Researcher: The target is a bacterial GIY-YIG nuclease family protein, or possibly one domain of it: MTEHNKTTAWWVYLLRCNDNSLYAGVTTDIQRRVTEHNNSKLGAKYTRARRPVSLAYLEAADNKSSACKREYQIRHLTKAKKEQLVSRYQAA

The starting binder is a nanobody: QVQLQESGGGLVQAGGSLRLSCTTSGFTSDIVRVSWFRQAPGEEREFVGAILWLLDRTYYADSVKGRFTISRDNAKNTFYLQMNSLKTEDTAVYYCAASSNPLFGPTPESDYAYWGQGTQVTVSS

With both chains numbered sequentially, without an antibody scheme, where do they meet?

Modeller: The site spans the target's strand residues Trp11, Leu55, Ala56 and Leu58, bordered by helical Gln31, Tyr89 and Gln90 and a loop carrying Thr28 and Asp29. All three of the binder's CDR loops reach it. The structures are modelled, and every effect on binding is an estimate with no experimental test behind it.

Researcher: Each step mutates the best binder so far, the parent. What does L52I do?

Modeller: Leu52, in the binder's CDR2, grazes the target's Tyr89. The mutation is predicted to impair binding and is dropped. Ile52 has no lasting contact with the target, and branching closer to the backbone may fit this position less well.

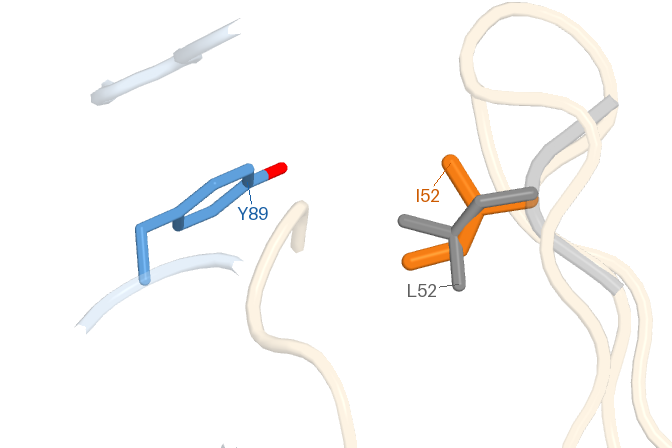
L52I near the target's Tyr89, with the old side chain gray, the new one orange and the target blue. The close-ups each come from a single predicted structure, whose polar contacts are dashed; the text counts only contacts that most of the models share.

Researcher: What about S100N with Y114L?

Modeller: Both are in CDR3, where Ser100 brushes the target's Trp11 and Tyr114 has no regular partner. The pair underperforms badly in silico. It cannot be placed reliably on the target. Asparagine might crowd Trp11, but either mutation could be responsible.

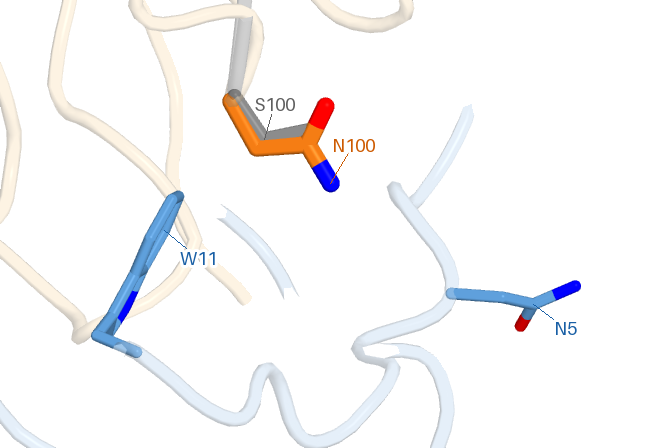
S100N with the target's Asn5 and Trp11.

Researcher: And D30H with V32M, in CDR1?

Modeller: Asp30 lightly touches the target's Thr7, Ala9 and Trp11, while Val32 rests against its Trp11 and Leu58. This is a large predicted loss, with no dependable bound structure. Methionine may be too long for the space valine fills, though its effect cannot be separated from the histidine's.

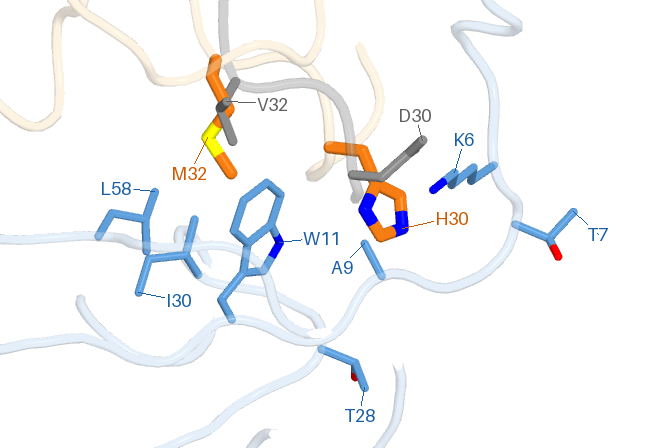
V32M and D30H among target residues including Thr7, Ala9, Trp11 and Leu58.

Researcher: How does V34I with F104L fare?

Modeller: Val34 in CDR1 makes no consistent target contact, and Phe104 in CDR3 lies against the target's Gln90. Predicted binding is essentially unchanged, so the parent stays. Ile34 remains out of contact, while Leu104 meets the target's Tyr89 and Gln90, suggesting that another hydrophobic side chain can stand in for the ring.

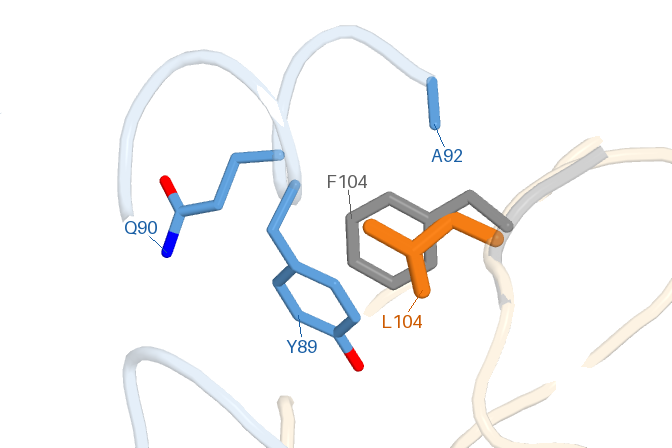
F104L beside the target's Tyr89, Gln90 and Ala92.

Researcher: What happens with L52Y and Y114E?

Modeller: The binder's Leu52 just reaches the target's Tyr89, and its Tyr114 holds no steady contact. Together the mutations are predicted to impair binding severely, and the binder's placement becomes uncertain. A bulky ring at 52 or a charge replacing the aromatic at 114 could disturb the loops.

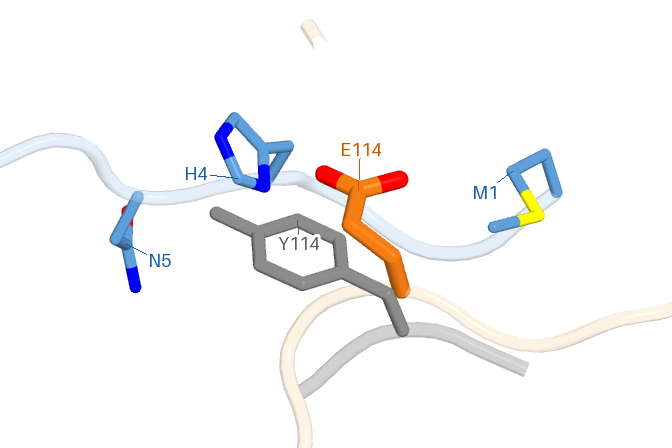
Y114E with the target's Met1, His4 and Asn5.

Researcher: And V32I with W53Y?

Modeller: The binder's Val32 sits against the target's Trp11 and Leu58, and Trp53 in CDR2 skims the target's Gln31. The variant underperforms the parent in silico. No trustworthy complex emerges. Both changes are conservative, but an extra carbon could crowd a tight fit, or the smaller ring could support CDR2 less well.

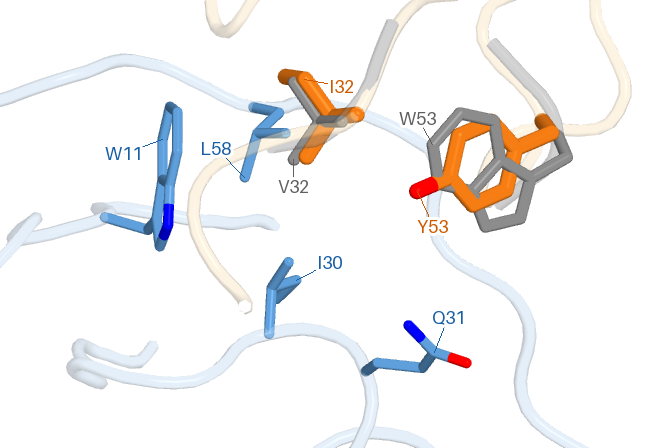
V32I and W53Y with the target's Trp11, Ile30, Gln31 and Leu58.

Researcher: What does S100F do alone?

Modeller: It replaces the CDR3 serine at the edge of the target's Trp11. The predicted loss is large, and the new contacts cannot be read reliably. Position 100 probably has little spare room, which would also fit the earlier variant carrying asparagine there.

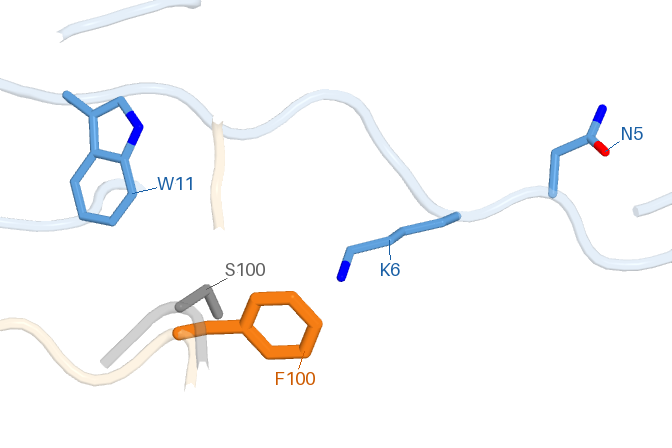
S100F near the target's Asn5, Lys6 and Trp11.

Researcher: How about S29E with L54Y?

Modeller: Ser29 in CDR1 hydrogen-bonds to the backbone of the target's Thr28 and lies against its Asp29. Leu54 in CDR2 leans on the target's Gln31. This step strongly underperforms in silico, with no settled binding arrangement. Glutamate would bring negative charge close to Asp29, and tyrosine adds bulk near Gln31, so either is a plausible cause.

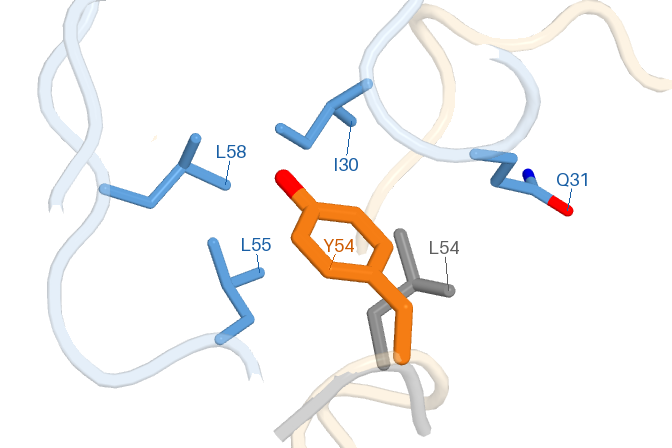
L54Y laid onto the parent's pose, with the target's Ile30, Gln31, Leu55 and Leu58.

Researcher: And S29V with Y114S?

Modeller: The binder's Ser29 engages the target's Thr28 and Asp29, whereas Tyr114 in CDR3 has no stable target partner. The result is a large predicted loss, without a credible pose. Valine lacks serine's hydrogen-bonding hydroxyl. However, every variant replacing Tyr114 so far also loses, so that residue may matter indirectly.

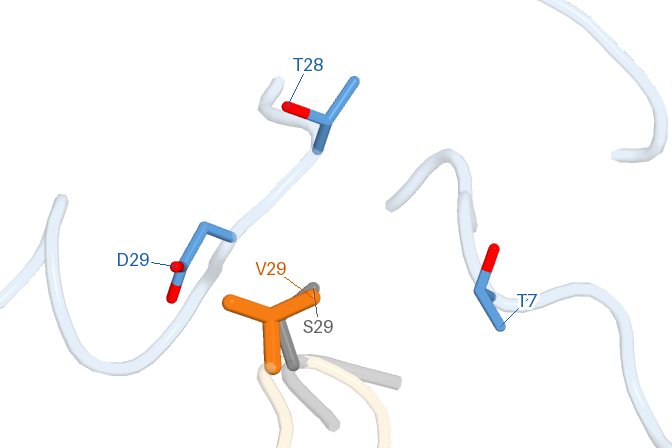
V29's position in the S29V variant, laid onto the parent's pose near the target's Thr7, Thr28 and Asp29.

Researcher: What about S99D?

Modeller: Ser99 lies in CDR3 without persistent target contact. Aspartate there is predicted to impair binding greatly. The complex is too uncertain to interpret, and the parent's contacts offer no explanation. Perhaps a charge near the base of CDR3 upsets the loop's shape.

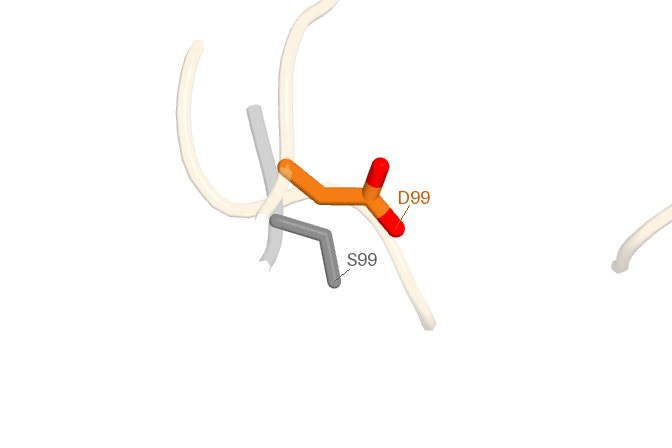
S99D, with no target residue close enough to be drawn.

Researcher: What comes of S29L with S110M?

Modeller: The binder's Ser29 bonds to the target's Thr28 backbone and touches its Asp29, while Ser110 in CDR3 has no regular contact. The variant underperforms by a wide margin in silico and has no reliable placement. Losses with glutamate, valine and leucine suggest that position 29 suits a small polar residue, although each comes with a second mutation.

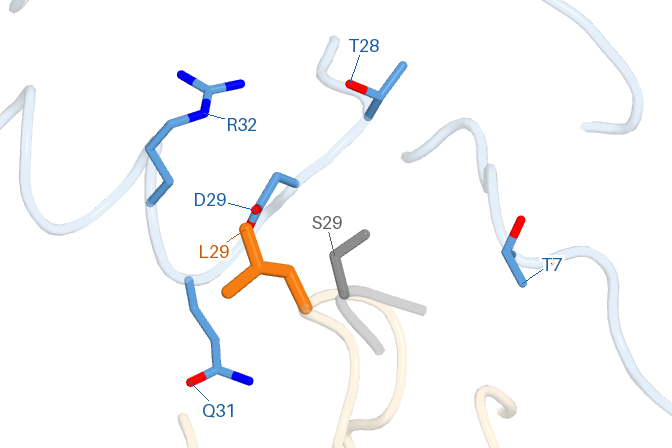
S29L laid onto the parent's pose, with target residues including Thr28, Asp29 and Arg32.

Researcher: And V32F with R57L?

Modeller: The binder's Val32 nestles against the target's Trp11 and Leu58, and Arg57 in CDR2 hydrogen-bonds to the backbone of the target's Gln90. A heavy predicted loss follows, leaving the bound geometry unresolved. Phenylalanine may overfill the valine's space, and a leucine side chain cannot make arginine's hydrogen bond.

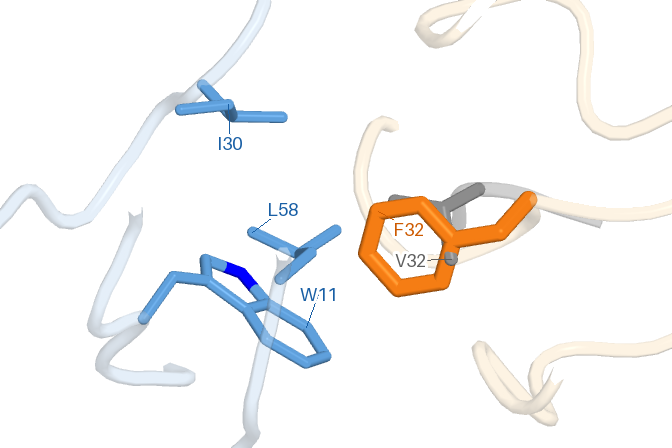
V32F with the target's Trp11, Ile30 and Leu58.

Researcher: What does L103R do?

Modeller: Leu103 in CDR3 has no sustained contact with the target. The mutation is predicted to improve binding, and this variant becomes the parent. Arg103 makes no steady contact either, so the contacts do not explain the gain. If the position is exposed, a charged side chain may suit it better than a greasy one.

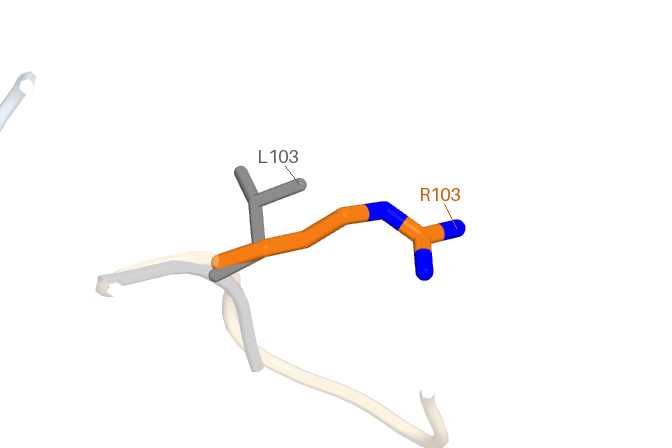
L103R, with no target residue near enough to show.

Researcher: On that parent, how does P102M with A113H fare?

Modeller: Both are in CDR3. Pro102 presses against the target's Trp11 and Leu58, and its backbone hydrogen-bonds to the target's Tyr89. Ala113 has no lasting contact. The pair is predicted to impair binding sharply and is dropped. No convincing complex remains. Proline's compact ring probably fits the surface while restraining the loop, which flexible methionine would do poorly, but His113 may contribute too.

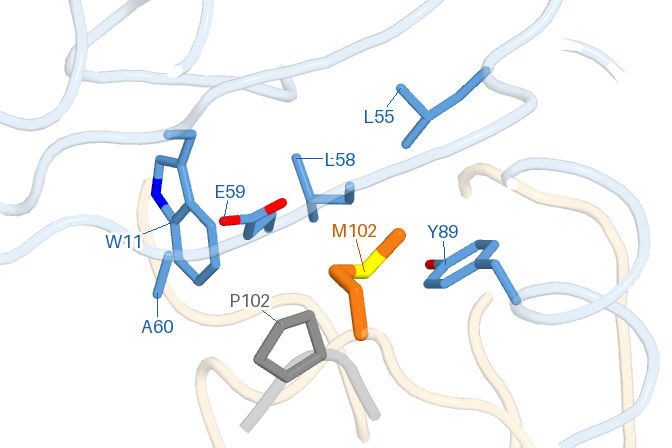
P102M among target residues including Trp11, Leu58 and Tyr89.

Researcher: And F104L by itself?

Modeller: In this parent, Phe104 touches the target's Gln90 and Ala92. The variant performs about level with the parent in silico, so phenylalanine stays. Leu104 rests on the target's Tyr89 and Gln90, as it did when paired with V34I. An aromatic ring seems dispensable here.

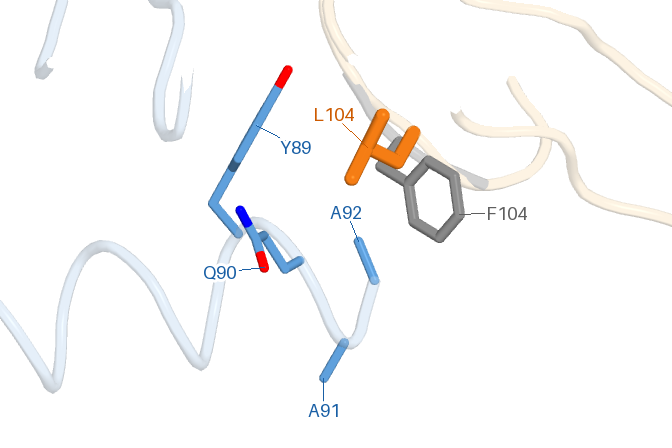
F104L with the target's Tyr89, Gln90, Ala91 and Ala92.

Researcher: What about V32G?

Modeller: Here the binder's Val32 lies against the target's Trp11. Glycine brings a large predicted loss, with no well-defined pose. It removes the hydrophobic side chain and may loosen CDR1. Since variants with methionine, isoleucine and phenylalanine also lose, valine's size seems well matched, though only glycine appears without a companion mutation.

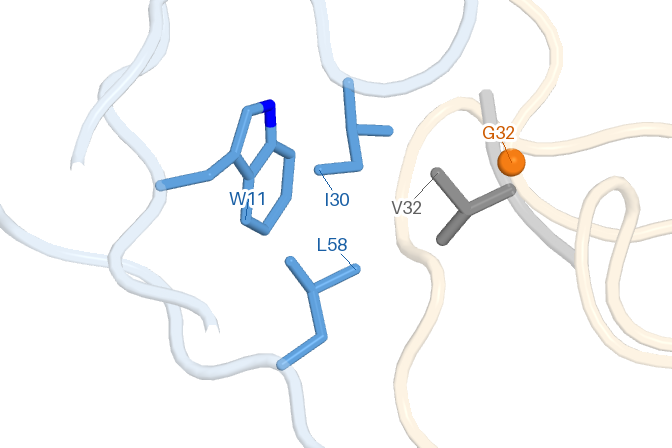
V32G beside the target's Trp11, Ile30 and Leu58.

Researcher: What happens with V34I and T107I?

Modeller: Neither Val34 in CDR1 nor Thr107 in CDR3 touches the target consistently. The pair far outperforms the parent in silico, and both mutations are carried forward. Neither isoleucine makes steady contact, but the binder's Arg103 now meets the target's Ala92 in place of Phe104. That hints at an indirect effect on CDR3's shape. V34I brought no gain alongside F104L, which points toward position 107 or the combination, without isolating either.

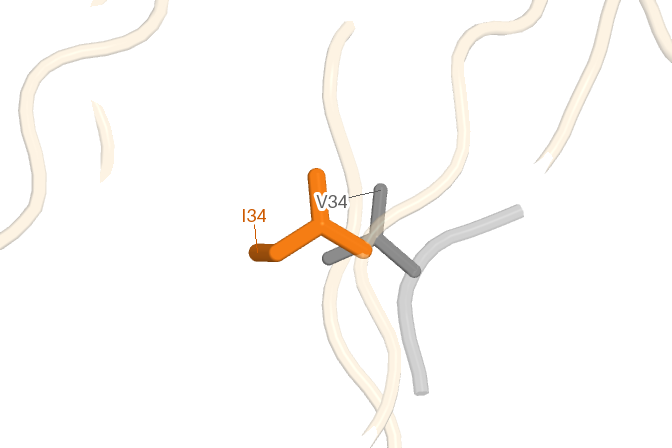
V34I, with no target residue within drawing range.

Researcher: And I107N?

Modeller: The new parent's Ile107 has no stable target contact. Asparagine there greatly underperforms in silico, so isoleucine stays. Asn107 has no steady partner either. The target's Ala92 passes from the binder's Arg103 back to Phe104, and the binder's Arg57 regains its hydrogen bond to the target's Gln90 backbone. Position 107 therefore matters in its own right, perhaps because a hydrophobic side chain braces CDR3 better than polar asparagine or threonine.

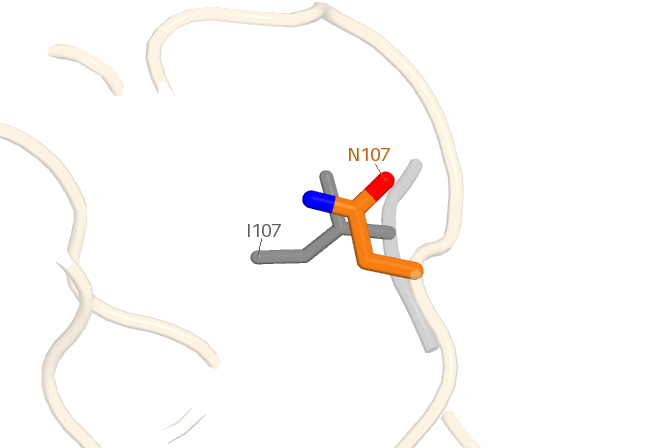
I107N, with no target residue close enough to appear.

Researcher: Which design ranks highest overall?

Modeller: The one carrying V34I, L103R and T107I, a large predicted gain over the start, with a confidently modelled interface: QVQLQESGGGLVQAGGSLRLSCTTSGFTSDIVRISWFRQAPGEEREFVGAILWLLDRTYYADSVKGRFTISRDNAKNTFYLQMNSLKTEDTAVYYCAASSNPRFGPIPESDYAYWGQGTQVTVSS

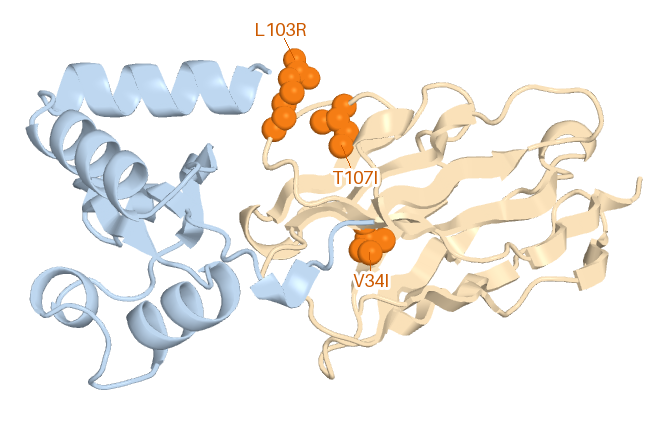
The whole final complex, with the target pale blue, the binder pale orange and the side chains changed by V34I, L103R and T107I as orange spheres.

Researcher: So what does this target want from a binder?

Modeller: The predictions favor compact hydrophobic side chains against the target's Trp11 and Leu58, supplied by the binder's Val32 and Pro102, with the proline's backbone hydrogen-bonded to the target's Tyr89. In CDR2, Leu54 covers the target's Ile30 and Gln31, and the binder's Leu55 meets the target's Leu55, Ala56 and Tyr89.

Polar contacts surround that patch. The binder's Asp30 and Trp53 hydrogen-bond to the target's His4 and Gln31 respectively, and its small Ser29 sits against the target's Asp29. Binder position 104 accepts phenylalanine or leucine beside the target's Tyr89 and Gln90, while arginine is favored at 103, near the target's Ala92. Outside the direct interface, the best design has isoleucine at 34 and 107, with clearer evidence for 107.

The predictions argue against glycine at binder position 32, bulk at 100, aspartate at 99, isoleucine at 52 and asparagine at 107. Paired mutations suggest, less firmly, avoiding larger residues at 29 and 32 and keeping Pro102 and Tyr114. Overall, they favor a close fit at the hydrophobic patch and equal care with the residues that may hold the loops in shape.